# A nanobody at the helix, strand and loops of an Asp23 family protein

A site that combines exposed hydrocarbon with exposed backbone poses a double problem. Its nonpolar side chains need a partner of matching shape, while its peptide groups need hydrogen bonds to make up for the water that a partner displaces. The target here, an Asp23 family protein from Eubacteriales, presented such a site, with isoleucines, glycines and a proline spread over a helix, a strand edge and the adjoining loops.

The target sequence, possibly one domain of the protein: MSNIDTSSGNIMIEDQVIVGYVTEEVQKIEGVSRMLSSISDSFSKNILGRDSGMNGVRITRDGNNITINIHIIVYYGINIPKISYEIQGAVKQTVEEYTGLTVDAVNIGIEGIDREK

The starting binder, a nanobody (VHH): QVQLQESGGGLVQAGGSLRLSCAASGRTFSINAMGWFRQAPGKEREFVATIWISVGVTYYTDSVKGRFTISRDNAKNTVYLQMNSLKPDDTAVYYCAASEDDDSGFGEESWYGYWGQGTQVTVSS

Predicted structure:
Amino acid sequence: MSNIDTSSGNIMIEDQVIVGYVTEEVQKIEGVSRMLSSISDSFSKNILGRDSGMNGVRITRDGNNITINIHIIVYYGINIPKISYEIQGAVKQTVEEYTGLTVDAVNIGIEGIDREK
Amino acid sequence: QVQLQESGGGLVQAGGSLRLSCAASGRTFSINAMGWFRQAPGKEREFVATIWISVGVTYYTDSVKGRFTISRDNAKNTVYLQMNSLKPDDTAVYYCAASEDDDSGFGEESWYGYWGQGTQVTVSS
Repeated sequence: MSNIDTSSGNIMIEDQVIVGYVTEEVQKIEGVSRMLSSISDSFSKNILGRDSGMNGVRITRDGNNITINIHIIVYYGINIPKISYEIQGAVKQTVEEYTGLTVDAVNIGIEGIDREK
Repeated sequence: QVQLQESGGGLVQAGGSLRLSCAASGRTFSINAMGWFRQAPGKEREFVATIWISVGVTYYTDSVKGRFTISRDNAKNTVYLQMNSLKPDDTAVYYCAASEDDDSGFGEESWYGYWGQGTQVTVSS
């Protein structure tokens, strides 16, 4: 008798779907100018080299546990601890809610400052 | 108040590595960010890197991206600067700095209220 049900399909969610959720949430946060994918000058310095972190997002998996690494450009003058807590919270909540995975960490690197003036 | 003590400077050949340490003491619970500046002879002091202590978020000046890594050990109230692929142009006195502010002036010296005495880094060709 098979023990597999439709909930097993959720375990096989592709990284590209997760990157999409992360990108949408990060772009909503006031103070974020853009994801690294729109600026390629820092792309080659990614820890995983040429990983397809084109959006500035890289997913690392350990079973149903994931770590999300996010690289952003922020506006000058914003409160870094405040937006970092907002990003980490929103990303963890959204990804866990839509995918059922466990988000162990959301790591943030600021790769540049957007000076509007 | 807060006292900062750098260590780990020295002489190293181009292409080599060095790790600086900055130990904070005193009322360290009020520190939101710690970072590094450097001053080469005859030049203005310039920003190198910063880390926000509570969230671990990092930022680097362009000339050191991919070569330098800032990290923290909150249990020891210590911040590190791992410097790899060193170049003669990295020769400078390196200063640890700390800020109690939480806005985004972190690239400017005036944002940092506490400073170490500096440690010399010399990169020979």

All structures and binding effects described here were predicted by computation, and none was measured. Residues are numbered sequentially along each chain, not by an antibody scheme.

The starting model bound mainly through two complementarity-determining loops. CDR2 reached from the target's helix to its strand, and CDR3 met the loops and the start of the helix. Each variant was made from the baseline, meaning the best design so far, and compared with it.

## CDR2 along the strand and helix

Tyr59→Phe in the binder appeared to have no real effect on predicted binding. The tyrosine had rested against target Ile110 and Ile113, and phenylalanine kept only the Ile110 contact. Neither the hydroxyl nor the reach to Ile113 therefore seemed essential, but with nothing gained, tyrosine stayed.

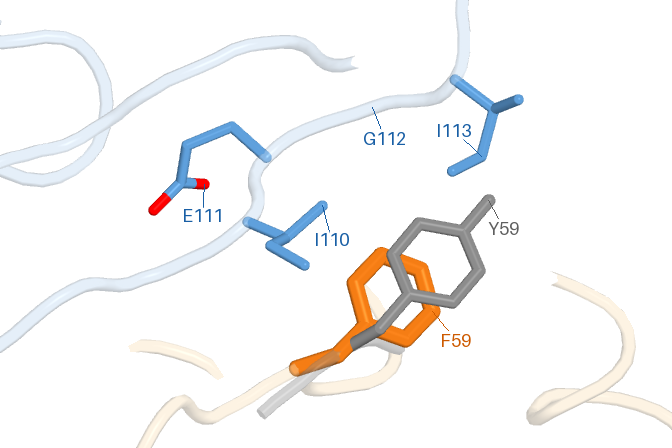
Tyr59→Phe is shown near target Ile110 and Ile113, with the old side chain gray, the new one orange and target residues blue. Only one of the repeated predictions is pictured each time, with dashes for its possible hydrogen bonds; a bond that most other predictions lack is treated as absent in the text.

The short version for Tyr59→His was much worse predicted binding. Where tyrosine had covered the two isoleucines, no reliable arrangement of the complex emerged. Histidine is aromatic too, but its ring is smaller and much more polar, and it was probably a poor partner for this hydrocarbon surface.

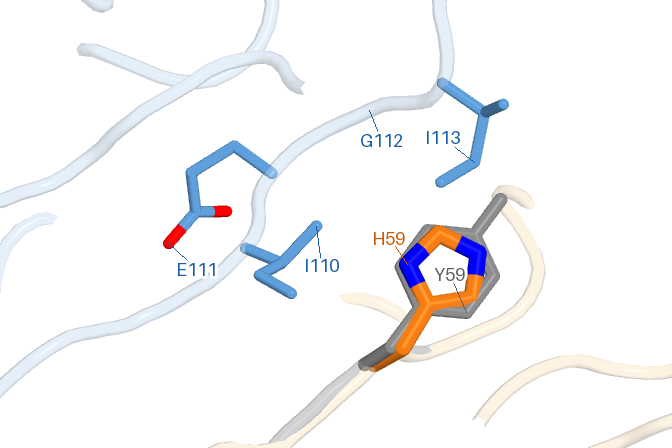
Tyr59→His is overlaid on the baseline pose beside target Ile110 and Ile113.

Judged against the baseline, the Tyr59→Leu variant's modelled hold on the target was looser. Leucine retained target Ile110 and lost Ile113. Elsewhere, binder Asp102 gained a backbone hydrogen bond with target Ile80 and contact with Pro81, while binder Ser104 shifted its packing from Gly77 to Ile80. Since phenylalanine had given up Ile113 without penalty, the missing flat ring was the likelier cause.

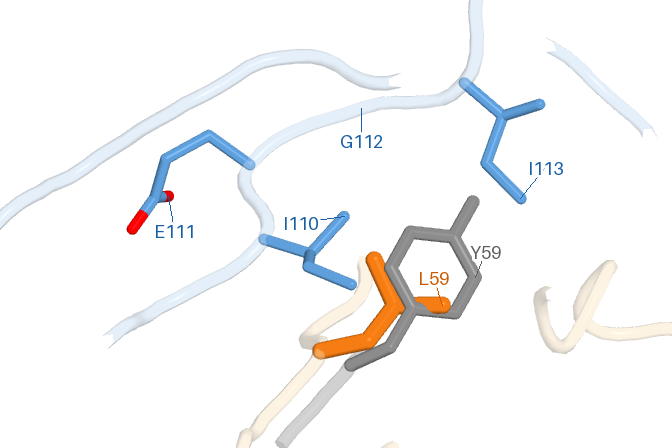
Tyr59→Leu is shown beside the target segment from Ile110 to Ile113.

Val55→Asp appeared to impair predicted binding severely. This CDR2 valine had lain against Ser84 and Tyr85 of the target helix, and the aspartate variant could not be placed with confidence. A carboxylate is costly to strip of water, and this patch presumably offered too little in return.

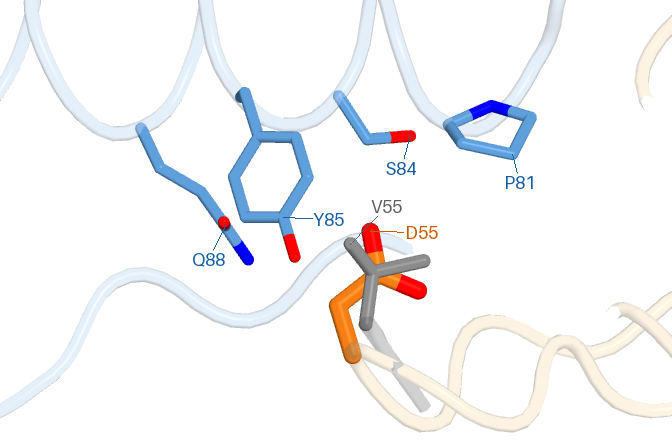
Val55→Asp is overlaid on the baseline pose near target Pro81, Ser84, Tyr85 and Gln88.

For Thr58→Ser, the prediction in brief was no change in binding. Both residues joined the binder's backbone to that of target Ile110 by a hydrogen bond. Such pairing does not directly involve the side chain, which may explain why threonine's methyl group was dispensable.

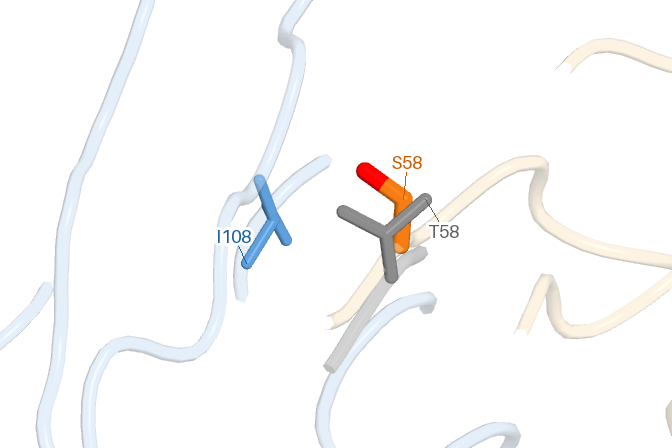
Thr58→Ser is shown near target Ile108.

Compared with the baseline, the Thr58→His variant's computed hold was neither firmer nor looser. The backbone bond to target Ile110 persisted, and the imidazole added contact with Gly109 to no evident benefit. Neither replacement of Thr58 was carried forward.

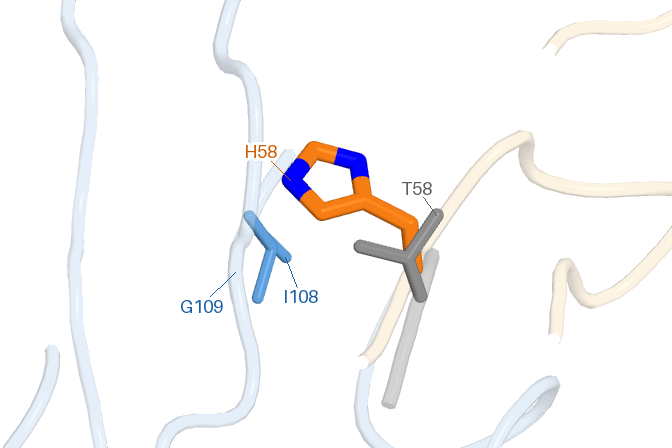
Thr58→His is shown with target Ile108 and Gly109.

## CDR3, Tyr59 and the target's loops

Asp103→Tyr, in CDR3, appeared to leave predicted binding where it was. Aspartate had only grazed target Ile78, whereas tyrosine lay against both Gly77 and Ile78. Binder Asp102 also gained the backbone bond with target Ile80 and contact with Pro81, and binder Glu108 formed a salt bridge with target Arg115. The added contacts did not account for the flat result, and the starting design remained the baseline.

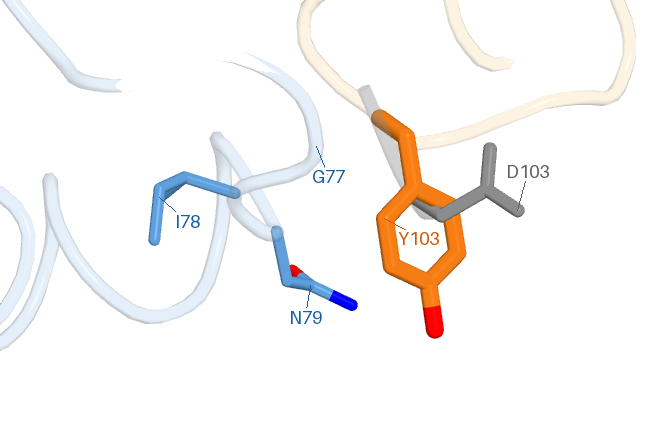
Asp103→Tyr is shown beside target Gly77, Ile78 and Asn79.

The short version for Tyr59→Ile, back in CDR2, was worse expected binding. The tyrosine's packing on target Ile110 and Ile113 gave way to a model too uncertain to assign contacts. Together with the leucine result, this suggested that hydrophobicity alone was insufficient and that a branched chain could not stand in for the ring.

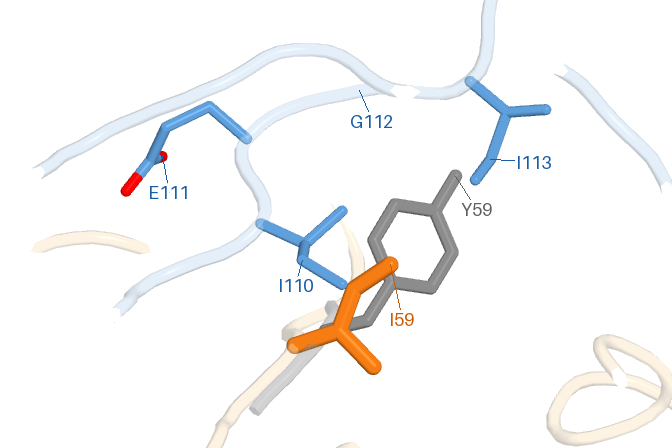
Tyr59→Ile is shown with target Ile110, Glu111, Gly112 and Ile113.

Against the baseline, the predicted hold of the binder's Glu108→Pro variant was far looser. This CDR3 glutamate had made no lasting contact with the target in the baseline, yet its replacement left no dependable binding pose. Proline restricts the backbone and removes an amide hydrogen, so it may have distorted the loop.

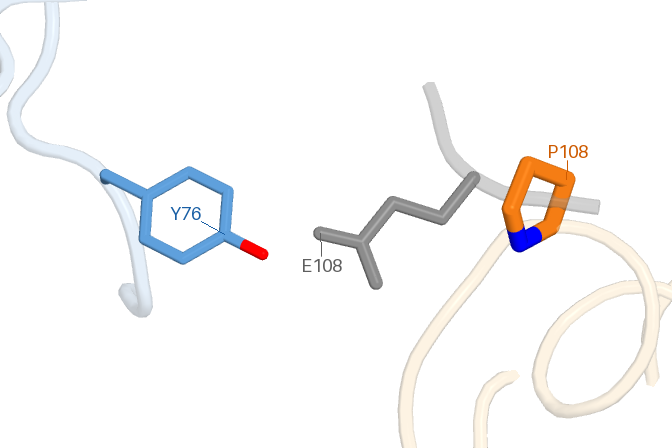
Binder Glu108→Pro is overlaid on the baseline pose near target Tyr76.

Glu108→Trp also appeared to impair modelled binding greatly, and again the nanobody found no well-defined placement. Direct contacts explained neither loss. Because two such different residues fared alike, the glutamate itself may have mattered, perhaps by supporting the shape of CDR3 or through attraction to target Arg115.

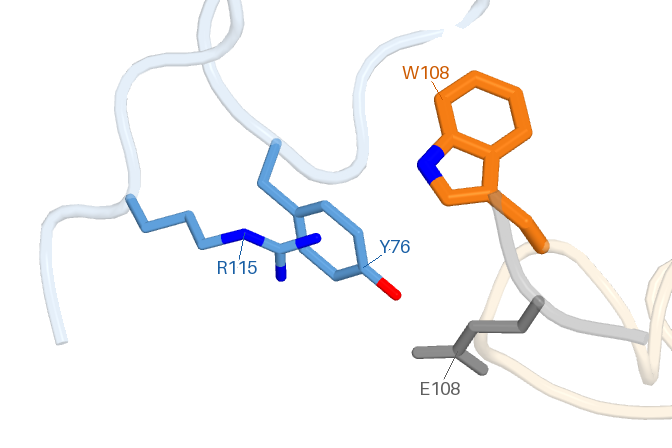
Binder Glu108→Trp is overlaid on the baseline pose near target Tyr76 and Arg115.

For Ser104→Thr, the prediction in short was better binding. The binder's serine had touched target Gly77 and hydrogen-bonded to its backbone. Threonine preserved both interactions and also reached Tyr76, Ile80 and Ile113, so its extra methyl group plausibly filled a small nonpolar space while the hydroxyl kept its partner. Binder Asp102 gained its backbone bond with Ile80 and contact with Pro81, although these had also arisen in variants that did not improve. This design became the baseline.

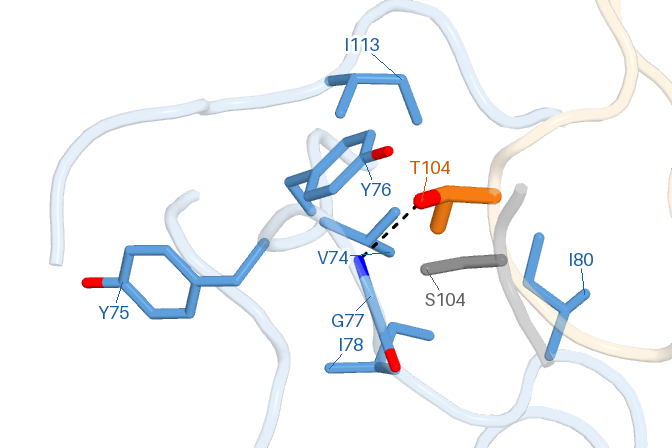
Ser104→Thr is shown among target Tyr76, Gly77, Ile80 and Ile113.

Judged against this Thr104 baseline, the Tyr59→Leu variant's computed hold was looser. Here tyrosine and leucine each touched only target Ile110. Binder Val57 picked up contact with target Ile80, and contact with target Tyr76 passed from binder Thr104 to Phe106. The result again suggested that a ring covered Ile110 better than an aliphatic chain did, and Tyr59 was retained.

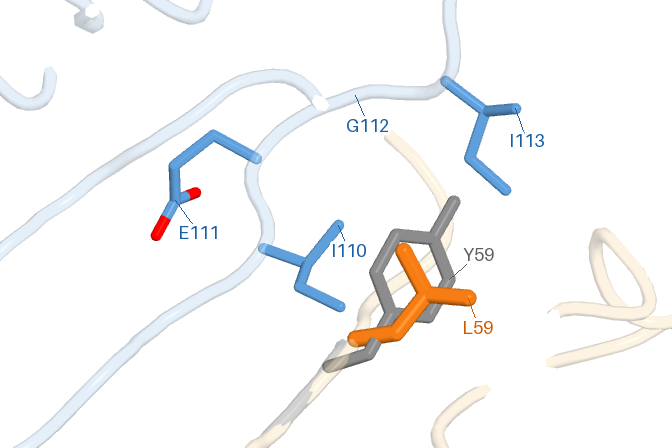
Tyr59→Leu in the Thr104 design is shown near target Ile110 and Ile113.

## Around target Ile80, Pro81 and Ile110

Trp52→Phe, in CDR2, appeared to improve predicted binding greatly. Both rings sat against target Ile80 and Pro81 at the start of the helix, so the differences in contact lay among their neighbours. Binder Val57 gained Ile80 and binder Phe106 gained Ile110, while Thr104 lost Ile80. The smaller ring may have let the surrounding nonpolar groups settle more closely, though these modest shifts did not fully explain so large a gain. Phe52 joined Thr104 in the baseline.

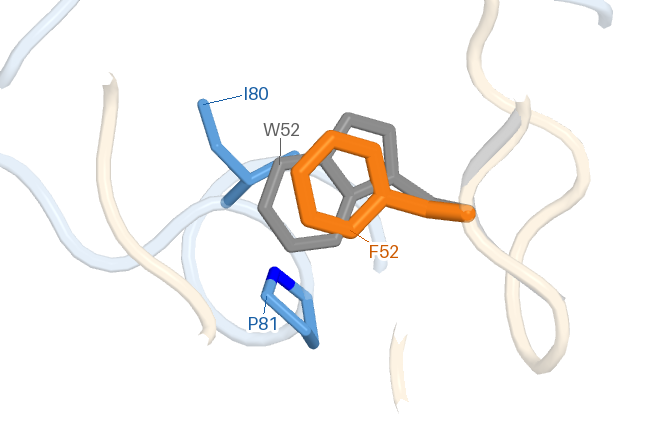
Trp52→Phe is shown against target Ile80 and Pro81.

The short version for Tyr59→Leu on this baseline was worse predicted binding once more. Leucine still touched target Ile110, as tyrosine had, but binder Phe106 lost that residue and Thr104 regained target Ile80. The surrounding adjustments had differed in each background while the penalty persisted, which pointed to the loss of the ring itself.

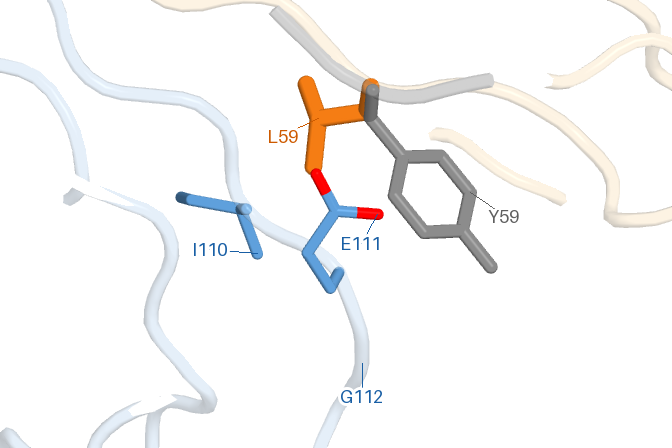
Tyr59→Leu in the Phe52/Thr104 design is shown beside target Ile110, Glu111 and Gly112.

Relative to the baseline, the Thr104→Leu variant's modelled hold was far looser. Threonine had fitted against target Tyr76 and Ile113 while bonding to the Gly77 backbone, and with leucine no trustworthy pose remained. Leucine lacks the hydroxyl shared by serine and threonine and is also bulkier, so a lost hydrogen bond, crowding or both could have been responsible.

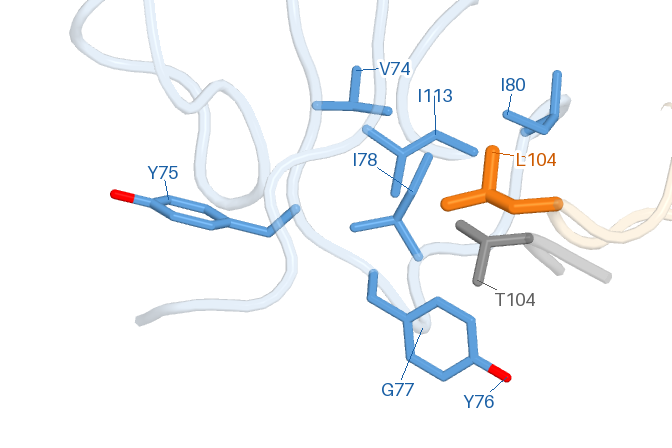
Thr104→Leu is overlaid on the baseline pose among target Tyr76, Gly77, Ile80 and Ile113.

Phe106→Ile appeared to weaken computed binding sharply. This CDR3 ring had spanned target Ile80, Ile110 and Ile113, linking helix, strand and loop. Isoleucine kept no consistent contact, the nanobody shifted on the target, and binder Val57 lost Ile80. The shorter, branched side chain probably could not bridge the same surface.

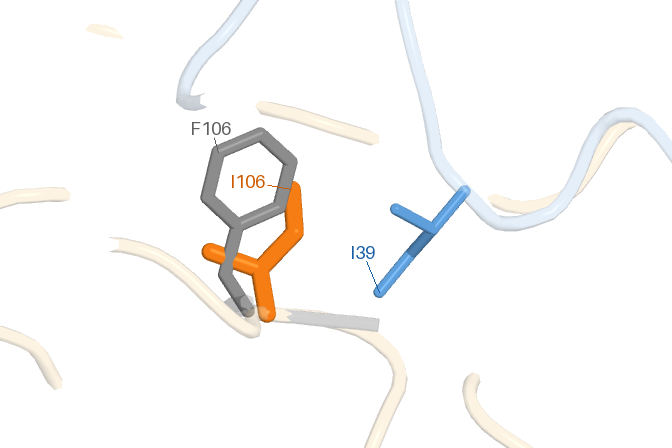
Phe106→Ile is shown near target Ile39, with the earlier binder overlaid on the variant's pose.

For Asn32→Ser, in CDR1, the prediction came down to no appreciable change in binding. Asparagine had made no sustained contact, and serine merely brushed target Pro81. The position seemed peripheral, and the replacement was not kept.

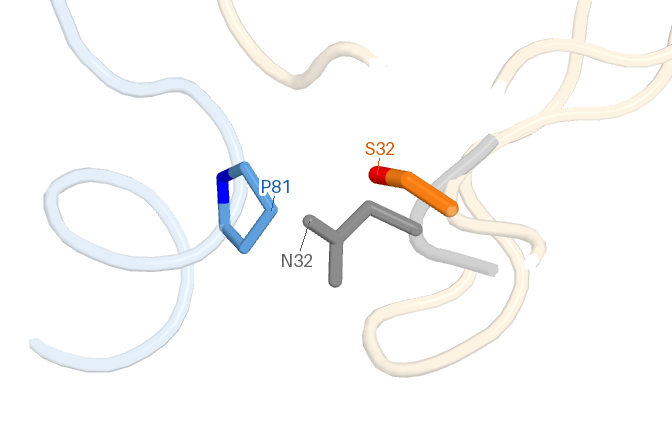
Asn32→Ser is shown near target Pro81.

## The interface as a whole

The best design carried Trp52→Phe/Ser104→Thr. It was predicted to bind far better than the starting nanobody, and its interface was modelled with confidence.

Its sequence was: QVQLQESGGGLVQAGGSLRLSCAASGRTFSINAMGWFRQAPGKEREFVATIFISVGVTYYTDSVKGRFTISRDNAKNTVYLQMNSLKPDDTAVYYCAASEDDDTGFGEESWYGYWGQGTQVTVSS

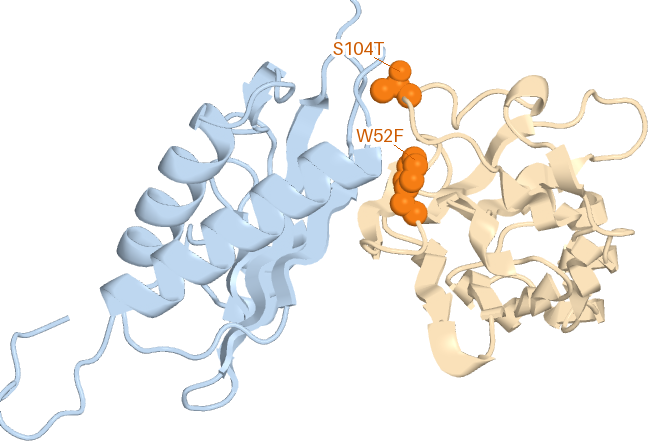
The final complex is shown with the target pale blue, the binder pale orange and the Trp52→Phe/Ser104→Thr side chains as orange spheres.

The predictions favored a binder that covered target Ile80, Pro81, Ile110 and Ile113 with six-membered aromatic rings. Phenylalanine was preferred to tryptophan at binder position 52 and to isoleucine at 106, and either tyrosine or phenylalanine served at 59. Binder Val55 lay on the helix and Val57 between helix and strand, completing the nonpolar face, although Val57 was never varied.

Around that face, the favored polar contacts went largely to the target's backbone. Binder position 104 did best with threonine, which offered a hydroxyl for Gly77 and just a little extra hydrocarbon. Position 58 paired with target Ile108 and Ile110 through its main chain and tolerated both alternatives tried. In the final model, binder Asp102 hydrogen-bonded to target Asn79 and Ile80, and framework Lys65 formed a salt bridge with target Glu111, but neither was tested by replacement.

The changes to avoid in the binder, according to the predictions, were aliphatic residues or histidine at 59, aspartate at 55, leucine at 104, loss of the ring at 106, and proline or tryptophan in place of Glu108. Extra contact at positions 58 and 103 brought no benefit. Predicted affinity at this site responded best to adjusting the size of side chains already in contact while preserving their chemical character.